The starting design was a 92-residue helical minibinder, modelled against a bacterial Cu-Zn superoxide dismutase, an enzyme that disposes of superoxide radicals. It lay across a patch of the target made mostly of loops.

Target sequence: MRTWRILASVALIAFFSAAAQAAPEATRAVAVVHPTQGNQCRGTVWFTVDEGGLVVEARLEGLKPNSRHGFHIHQYGDCSSPDAKSAGDHYNPETHKHGGPDSPDRHAGDLGNVTSDAEGKADYRLVVRDLTINGTRNPVLGRAVIVHAGQDDLKSQPSGDSGARIGCGVIGLAGEPAEPAPPR

Starting binder sequence: QSLRELLERFDEEGDGAVADAYLAYESGEEEYRAVLAELLRRALEDPEESARVVRSFKQQFAKLLRERGVDPEDVESRRRFLRELLREVEAA

In silico complex, binder last:
């Protein structure tokens, strides 16, 4: 009985040691969005861990003015093809159909739309509870962000009838920001 | 909405187009039944496409493939699975 307890304790220690070797959870990630062939969409998408979930913030330009554009995470961080089809389909680790960001039946990567202003610029913010950067549930690190030519109608399969992919960016770990230079 | 118009939505997809059509059909969206059938027929015409489709299914439907005894690396196993699925879709 005591010998068995000792062996169980050693197994528990070994289990904790293996868990201690897990990669630290990242707090910030970024995708630099580059235009696909024939397009002008560019900008950045930031992913920040917060108490309420994963904060997704995009700042984009080069969009058609006063319009809505489908905005999704795709499975592969592979923007290498001219049309970004190399990124694969919407990130869907929990095996759902396409939906809006408020739908319980949506791809994990279904982030709805960005809305452009009269200058073709968009600011977007959403807090999502079912994504992580590199945690256990639905990690986005190494995936791609895609901006679409058309509006996501939030229901049509497979992609909300959003049309062609006009911007693509691979999600990577963010570096530490440099301190601002002191004023002269 | 015509079958051609629905198929055009799936032309923007990569290797997961058949899996997406399957999800839509299985969720009760009957309009995607003809889309799924057509995409399966296209996949069966080309062994490379059959392989891409089944690999996409492995990523999203690993349990389904195991239950049906599908070997994603075997040409005949892939084609048998896709033919069976097509028959089921056309019979439904």
């Amino acid at each position: 009985m005591r010998t068995w307890r000792i062996l169980a304790s050693v197994a528990l220690i070994a289990f904790f040691s293996a868990a201690a070797q897990a990669a630290p959870e990242a707090t910030r990630a970024v995708a630099v969005v580059h235009p696909t062939q024939g397009n002008q969409c560019r900008g950045t998408v930031w992913f920040t861990v917060d108490e309420g979930g994963l904060v997704v913030e995009a700042r984009l330009e080069g969009l058609k003015p006063n319009s809505r554009h489908g905005f999704h995470i795709h499975q592969y961080g592979d923007c290498s093809s001219p049309d970004a089809k190399s990124a694969g389909d919407h990130y869907n680790p929990e095996t759902h159909k396409h939906g809006g960001p408020d739908s319980p039946d949506r791809h994990a990567g279904d982030l709805g739309n960005v809305t452009s202003d009269a200058e073709g610029k968009a600011d977007y913010r959403l807090v999502v509870r079912d994504l992580t950067i590199n945690g256990t549930r639905n990690p986005v690190l190494g995936r791609a962000v895609i901006v679409h030519a058309g509006q996501d109608d939030l229901k049509s399969q497979p992609s909300g009838d959003s049309g062609a992919r006009i911007g693509c960016g691979v999600i990577g770990l963010a570096g530490e920001p440099a301190e601002p230079a002191p004023p002269r | 909405q015509s079958l051609r118009e629905l198929l055009e939505r799936f032309d923007e997809e990569g290797d997961g187009a058949v899996a997406d059509a399957y999800l839509a059909y299985e969720s009760g969206e009957e309009e995607y039944r003809a889309v799924l059938a057509e995409l399966l027929r296209r996949a069966l015409e080309d062994p490379e496409e059959s392989a891409r489709v089944v690999r996409s299914f492995k990523q999203q439907f690993a349990k389904l493939l195991r239950e049906r005894g599908v070997d994603p690396e075997d040409v005949e196993s892939r084609r048998r699975f896709l033919r069976e699925l097509l028959r089921e879709v056309e019979a439904a």

Binder residues Arg9, Phe10, Glu13, Asp20 and Tyr32 gathered around the target's Gln157 and Pro158. Binder Leu23 and Phe61 rested against target Thr95, while binder Glu29 formed a salt bridge with target Lys97. The backbone of the loop after the binder's first helix hydrogen-bonded to target Asp89, and the fourth helix reached target Gln75 and Asn92. All structures here, and all gains, losses and neutral effects, were computed rather than measured. Each step made a single mutation in the running best, initially the starting design.

Isoleucine in place of binder Glu13 was predicted to weaken binding. The glutamate had lain against target Pro158 and hydrogen-bonded to Ser159, though it was also near the like-charged Asp89. The variant could not be placed reliably, which suggests that the polar contact was worth more than relief from that repulsion.

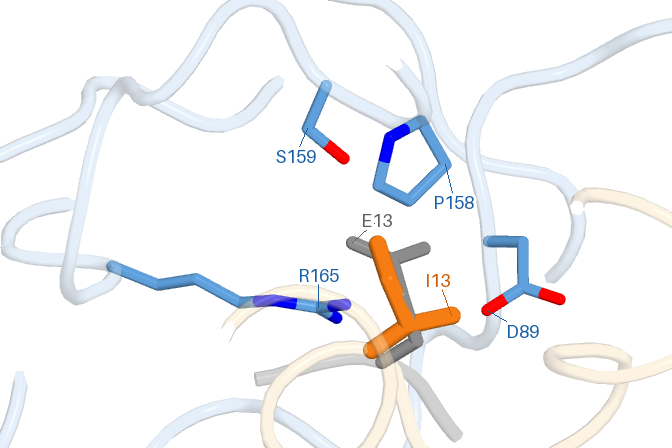
Isoleucine in place of Glu13 near target Asp89, Pro158, Ser159 and Arg165, with the old side chain gray, the new one orange and target residues blue. In every panel, a dashed line is a polar contact in that particular model; only those that persist from model to model count as bonds in the text.

With histidine in place of Gly16, the binder was predicted to bind more weakly. This loop glycine had made a backbone hydrogen bond to target Asp89, and without it the model found no convincing arrangement. A ring may have crowded the loop or restricted a backbone shape that glycine adopts easily.

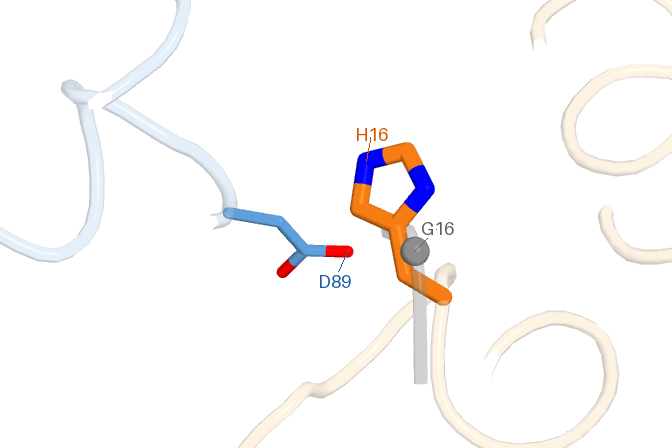
Histidine in place of Gly16, with target Asp89.

The predicted effect of proline in place of Glu12 was negative. The glutamate, in the first helix, had only grazed target Lys85, Ala164 and Arg165, yet the variant's position became uncertain. Proline lacks a backbone amide hydrogen and probably disturbed the helix.

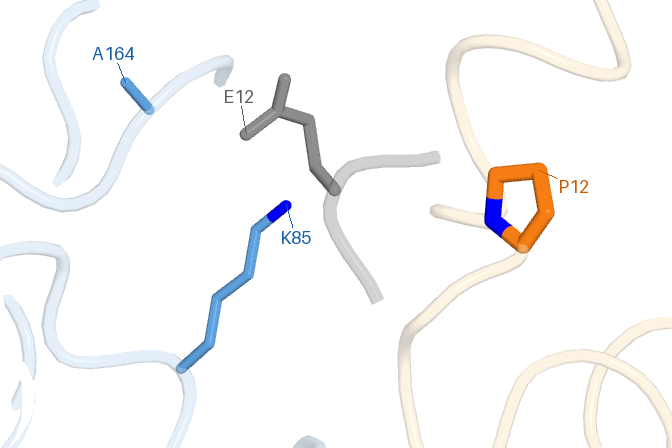
Proline in place of Glu12, overlaid on the earlier design's pose, with target Lys85 and Ala164.

Aspartate in place of Glu29 was computed to be unfavorable. The loop glutamate had paired with target Lys97, whereas the variant had no dependable binding mode. Aspartate keeps the charge but is one methylene shorter, so reach may have mattered.

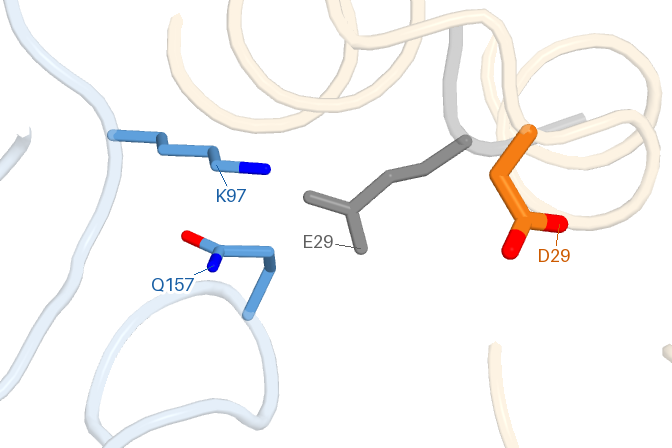
Aspartate in place of Glu29, with target Lys97 and Gln157.

Histidine in place of Phe10 made the design much less likely to bind, by the model. From the first helix, the phenyl ring had pressed against target Gln157 and Pro158. The variant could not be docked with confidence, perhaps because a smaller, more polar ring was a poor partner for the proline's nonpolar surface.

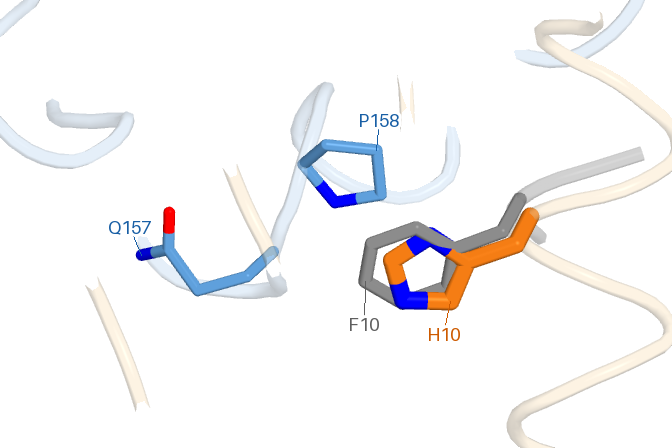
Histidine in place of Phe10, with target Gln157 and Pro158.

Threonine in place of Ala24, in the second helix, was predicted to weaken binding greatly. The alanine had only brushed target Gln157, and no reliable complex emerged for the variant. So light a contact does not explain the loss, although threonine's polar, beta-branched side chain tends to suit helices poorly.

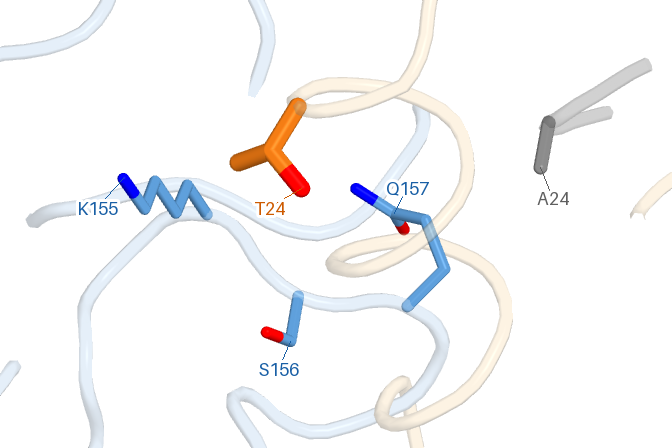
Threonine in place of Ala24, overlaid on the earlier design's pose, with target Lys155, Ser156 and Gln157.

At the same position, leucine in place of Ala24 left predicted binding about the same. Leucine lay against target Lys97 and Gln157, and the fourth helix gained contacts with target Gln75, Asp89 and Asn92. However, binder Gly16 and Tyr32 lost their hydrogen bonds to the target, so gains and losses may have cancelled. Size alone was evidently not threonine's problem. Ala24 stayed.

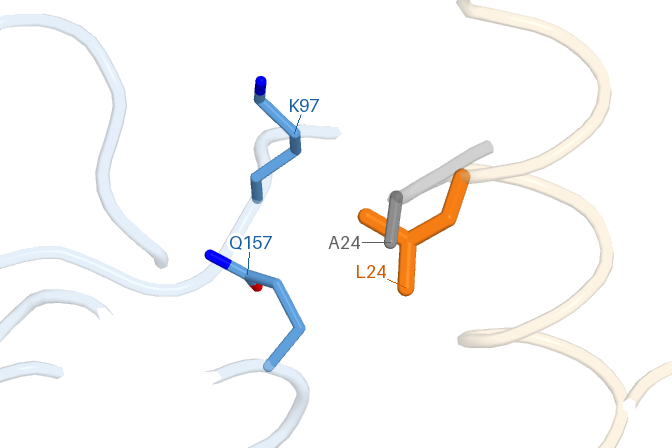
Leucine in place of Ala24, with target Lys97 and Gln157.

Aspartate in place of Glu12 was computed to be neutral. It formed a salt bridge with target Lys85, which the glutamate had merely skimmed. Exposed ion pairs often contribute little because water competes for both charges, and that may have applied here. The mutation was not kept.

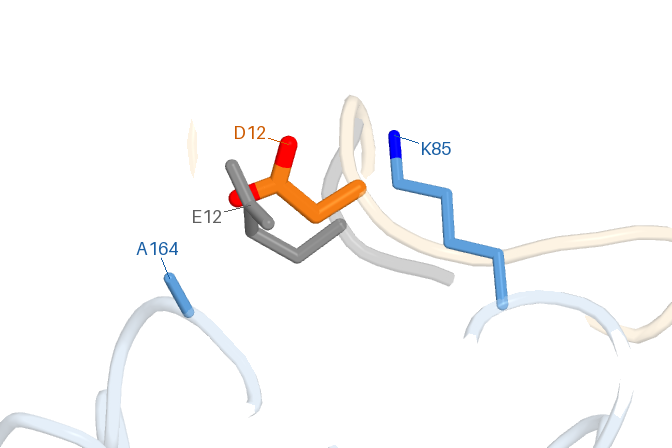
Aspartate in place of Glu12, with target Lys85 and Ala164.

With valine in place of Tyr32, the predicted effect was strongly negative. The tyrosine had reached from the third helix to lie against target Gln157 and hydrogen-bond to its backbone. Valine has neither that length nor a hydroxyl, which could explain why the model no longer settled on a complex.

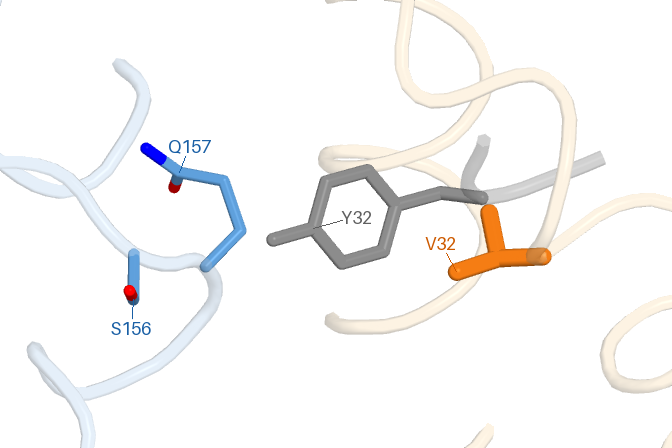
Valine in place of Tyr32, with target Ser156 and Gln157.

Phenylalanine in place of Asp11 made no appreciable difference to predicted binding. A backbone hydrogen bond to target Lys85 gave way to a glancing contact with the same residue. That bond appeared dispensable, and the ring found little to rest on. Asp11 was retained.

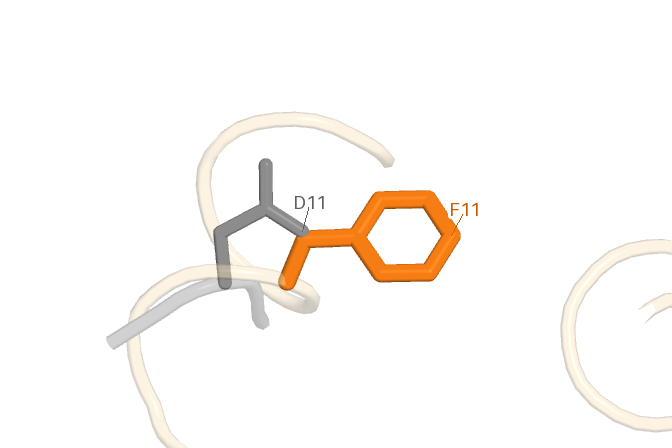
Phenylalanine in place of Asp11, with no target residue near enough to be drawn.

Glycine in place of Ala17 was predicted to strengthen binding. Both residues made only faint contact with target Asp89, and the changes appeared elsewhere in the loop. Binder Glu13 traded its earlier hydrogen bond to target Ser159 for bonds to the backbone of Ser159 and Asp161, at the price of approaching the latter's negative charge. Binder Gly16 lost its bond to Asp89. Extra flexibility may have let the loop settle more comfortably, and this variant became the running best.

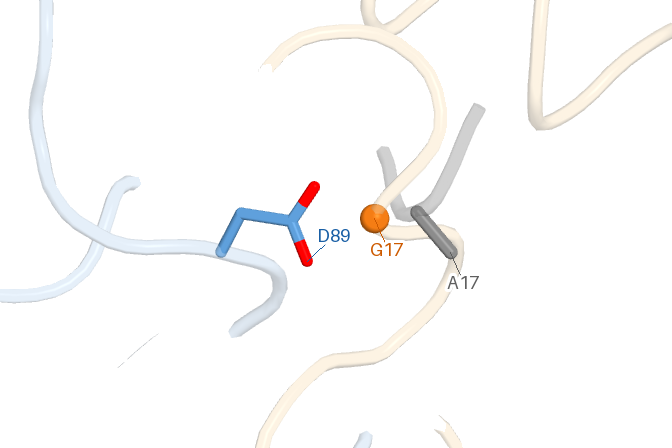
Glycine in place of Ala17, with target Asp89.

In that background, tyrosine in place of Phe10 was computed to be highly unfavorable. The ring still met target Pro158 but no longer lay against Gln157. Hydrogen bonds also disappeared between binder Glu13, Asp20 and Ser27 and target Ser159, His107 and Lys97, respectively. Accommodating the added hydroxyl seems to have shifted the wider interface.

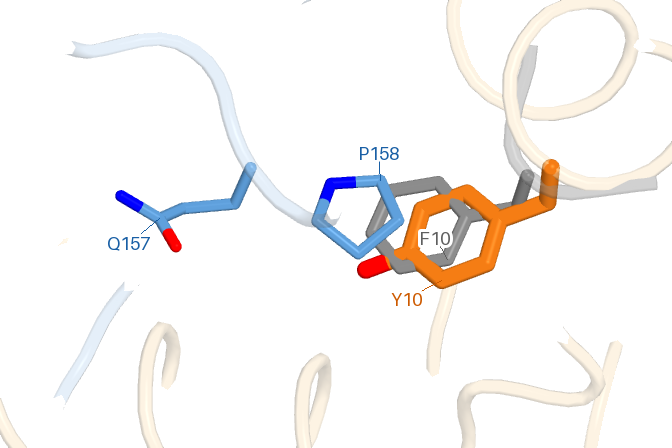
Tyrosine in place of Phe10, with target Gln157 and Pro158.

The design with leucine in place of Asp20 was predicted to bind far more weakly. This second-helix aspartate had hydrogen-bonded to target His107 and touched Pro158, while sitting near the like-charged Asp89. The variant's placement was unreliable. As at position 13, losing a hydrogen-bonding carboxylate apparently cost more than removing a repulsion gained.

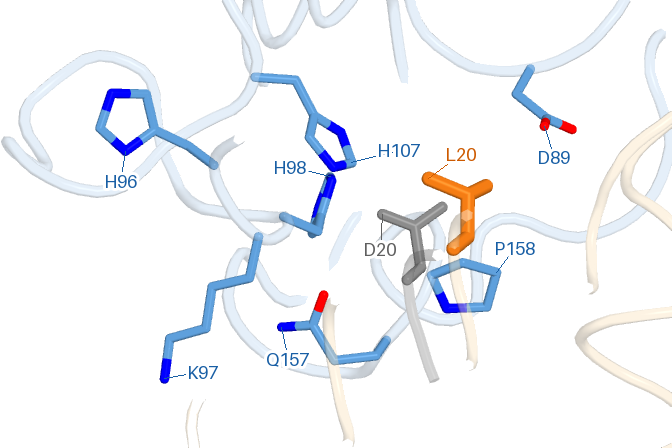
Leucine in place of Asp20, with target Asp89, His96, Lys97, His98, His107, Gln157 and Pro158.

Proline in place of Leu23 had a large negative predicted effect. The leucine had spread across target Thr95, His96 and Lys97, and the variant yielded no trustworthy complex. Proline would both shrink that contact surface and strain the second helix, and this step could not separate the two.

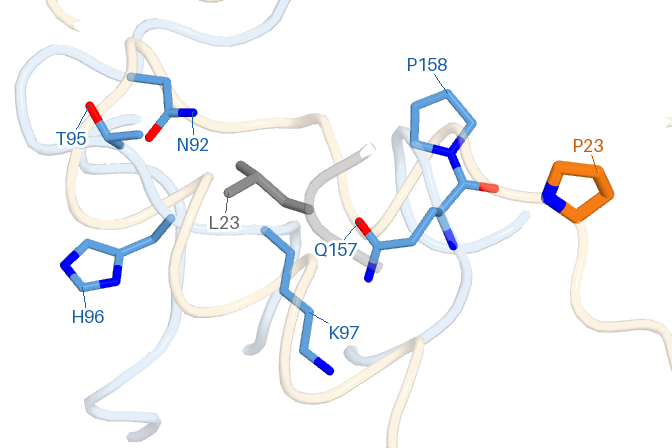
Proline in place of Leu23, overlaid on the earlier design's pose, with target Asn92, Thr95, His96, Lys97, Gln157 and Pro158.

Serine in place of Asp11 left the design less likely to bind, by the model. The backbone hydrogen bond to target Lys85 survived, and binder Glu12 gained one to Arg165. However, binder Glu13 lost its hold on target Ser159 and Asp161, and both it and binder Asp15 came close to the negative Asp89. Since phenylalanine had been tolerated here before Gly17 was introduced, this loop rearrangement seems a likelier cause than the missing charge itself.

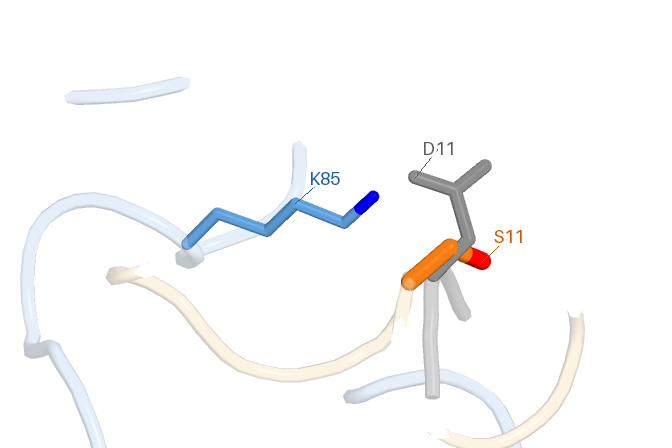
Serine in place of Asp11, with target Lys85.

Histidine in place of Phe61, just beyond the fourth helix, was computed to be favorable. The new ring rested against target Thr95 as the old one had, and binder Ala24 drew up against target Gln157. A more polar ring may suit the threonine's surroundings, but the contacts give no clear explanation. His61 joined Gly17 in the running best.

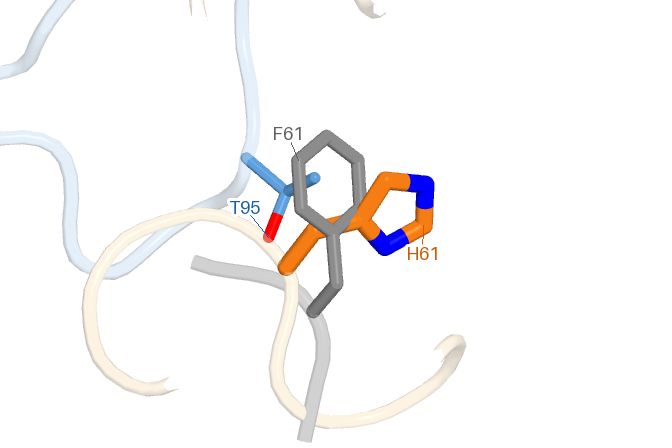
Histidine in place of Phe61, with target Thr95.

With glycine in place of Gln60, the binder was predicted to bind more tightly. The glutamine had hydrogen-bonded to target Asp89 and Asn92, lain against Asn92 and made a backbone bond to Thr95. Glycine replaced all this with a backbone hydrogen bond to Asn92. Removing the side chain may have let the end of the fourth helix fit the target better despite the lost contacts. The mutation was carried forward.

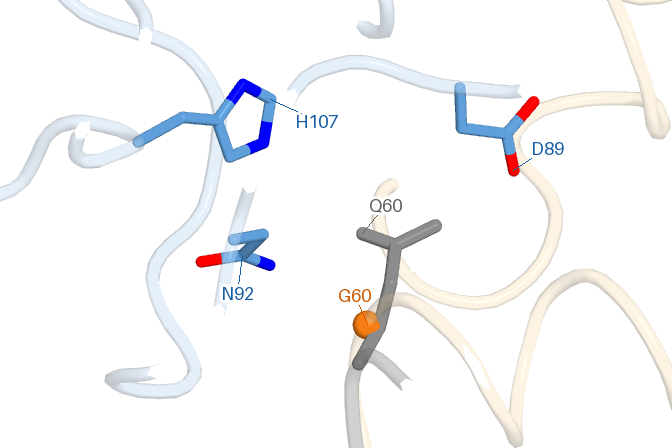
Glycine in place of Gln60, with target Asp89, Asn92 and His107.

Isoleucine in place of Phe10 was predicted to weaken binding sharply. It made only marginal contact with target Gln157 and Pro158, and neighboring binder Arg9 lost both its hydrogen bond to the Gln157 backbone and its contact with Pro158. Hydrophobicity alone was not enough. Together with histidine and tyrosine, this suggested a need for a flat, nonpolar ring of phenylalanine's size.

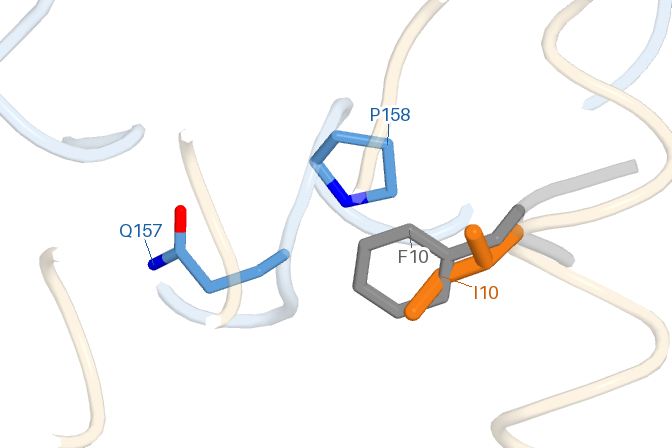
Isoleucine in place of Phe10, with target Gln157 and Pro158.

The best design overall carried glycine in place of Ala17, glycine in place of Gln60 and histidine in place of Phe61. It was predicted to bind far more tightly than the starting design, and its interface was modelled with confidence.

Final binder sequence: QSLRELLERFDEEGDGGVADAYLAYESGEEEYRAVLAELLRRALEDPEESARVVRSFKQGHAKLLRERGVDPEDVESRRRFLRELLREVEAA

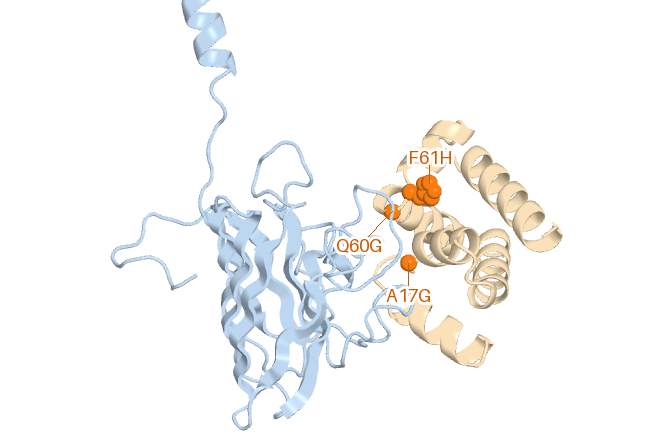
The final complex, with the target pale blue, the binder pale orange and side chains that differ from the start as orange spheres.

For this target, the predictions favored a close fit around its Gln157 and Pro158, provided by binder Phe10 and the long, hydrogen-bonding Tyr32. They also favored binder Leu23 across target Thr95 to Lys97, and acidic side chains with specific partners: binder Glu13 at target Ser159 and Arg165, Asp20 at His107, and Glu29 at Lys97. In the final model, binder Arg9 also paired with target Asp161, while binder Ser56 and Gln59 hydrogen-bonded to target Asp89.

The predicted gains came from smaller residues in or beside binder loops: glycine at 17 and 60, and histidine at 61. Extra contacts from leucine at 24 or aspartate at 12 brought no net benefit. The predictions argued against replacing Phe10 even with close relatives, shortening Glu29 or Tyr32, and exchanging Glu13 or Asp20 for hydrophobic residues. They likewise disfavored proline in the helices, histidine at 16, threonine at 24 and serine at 11.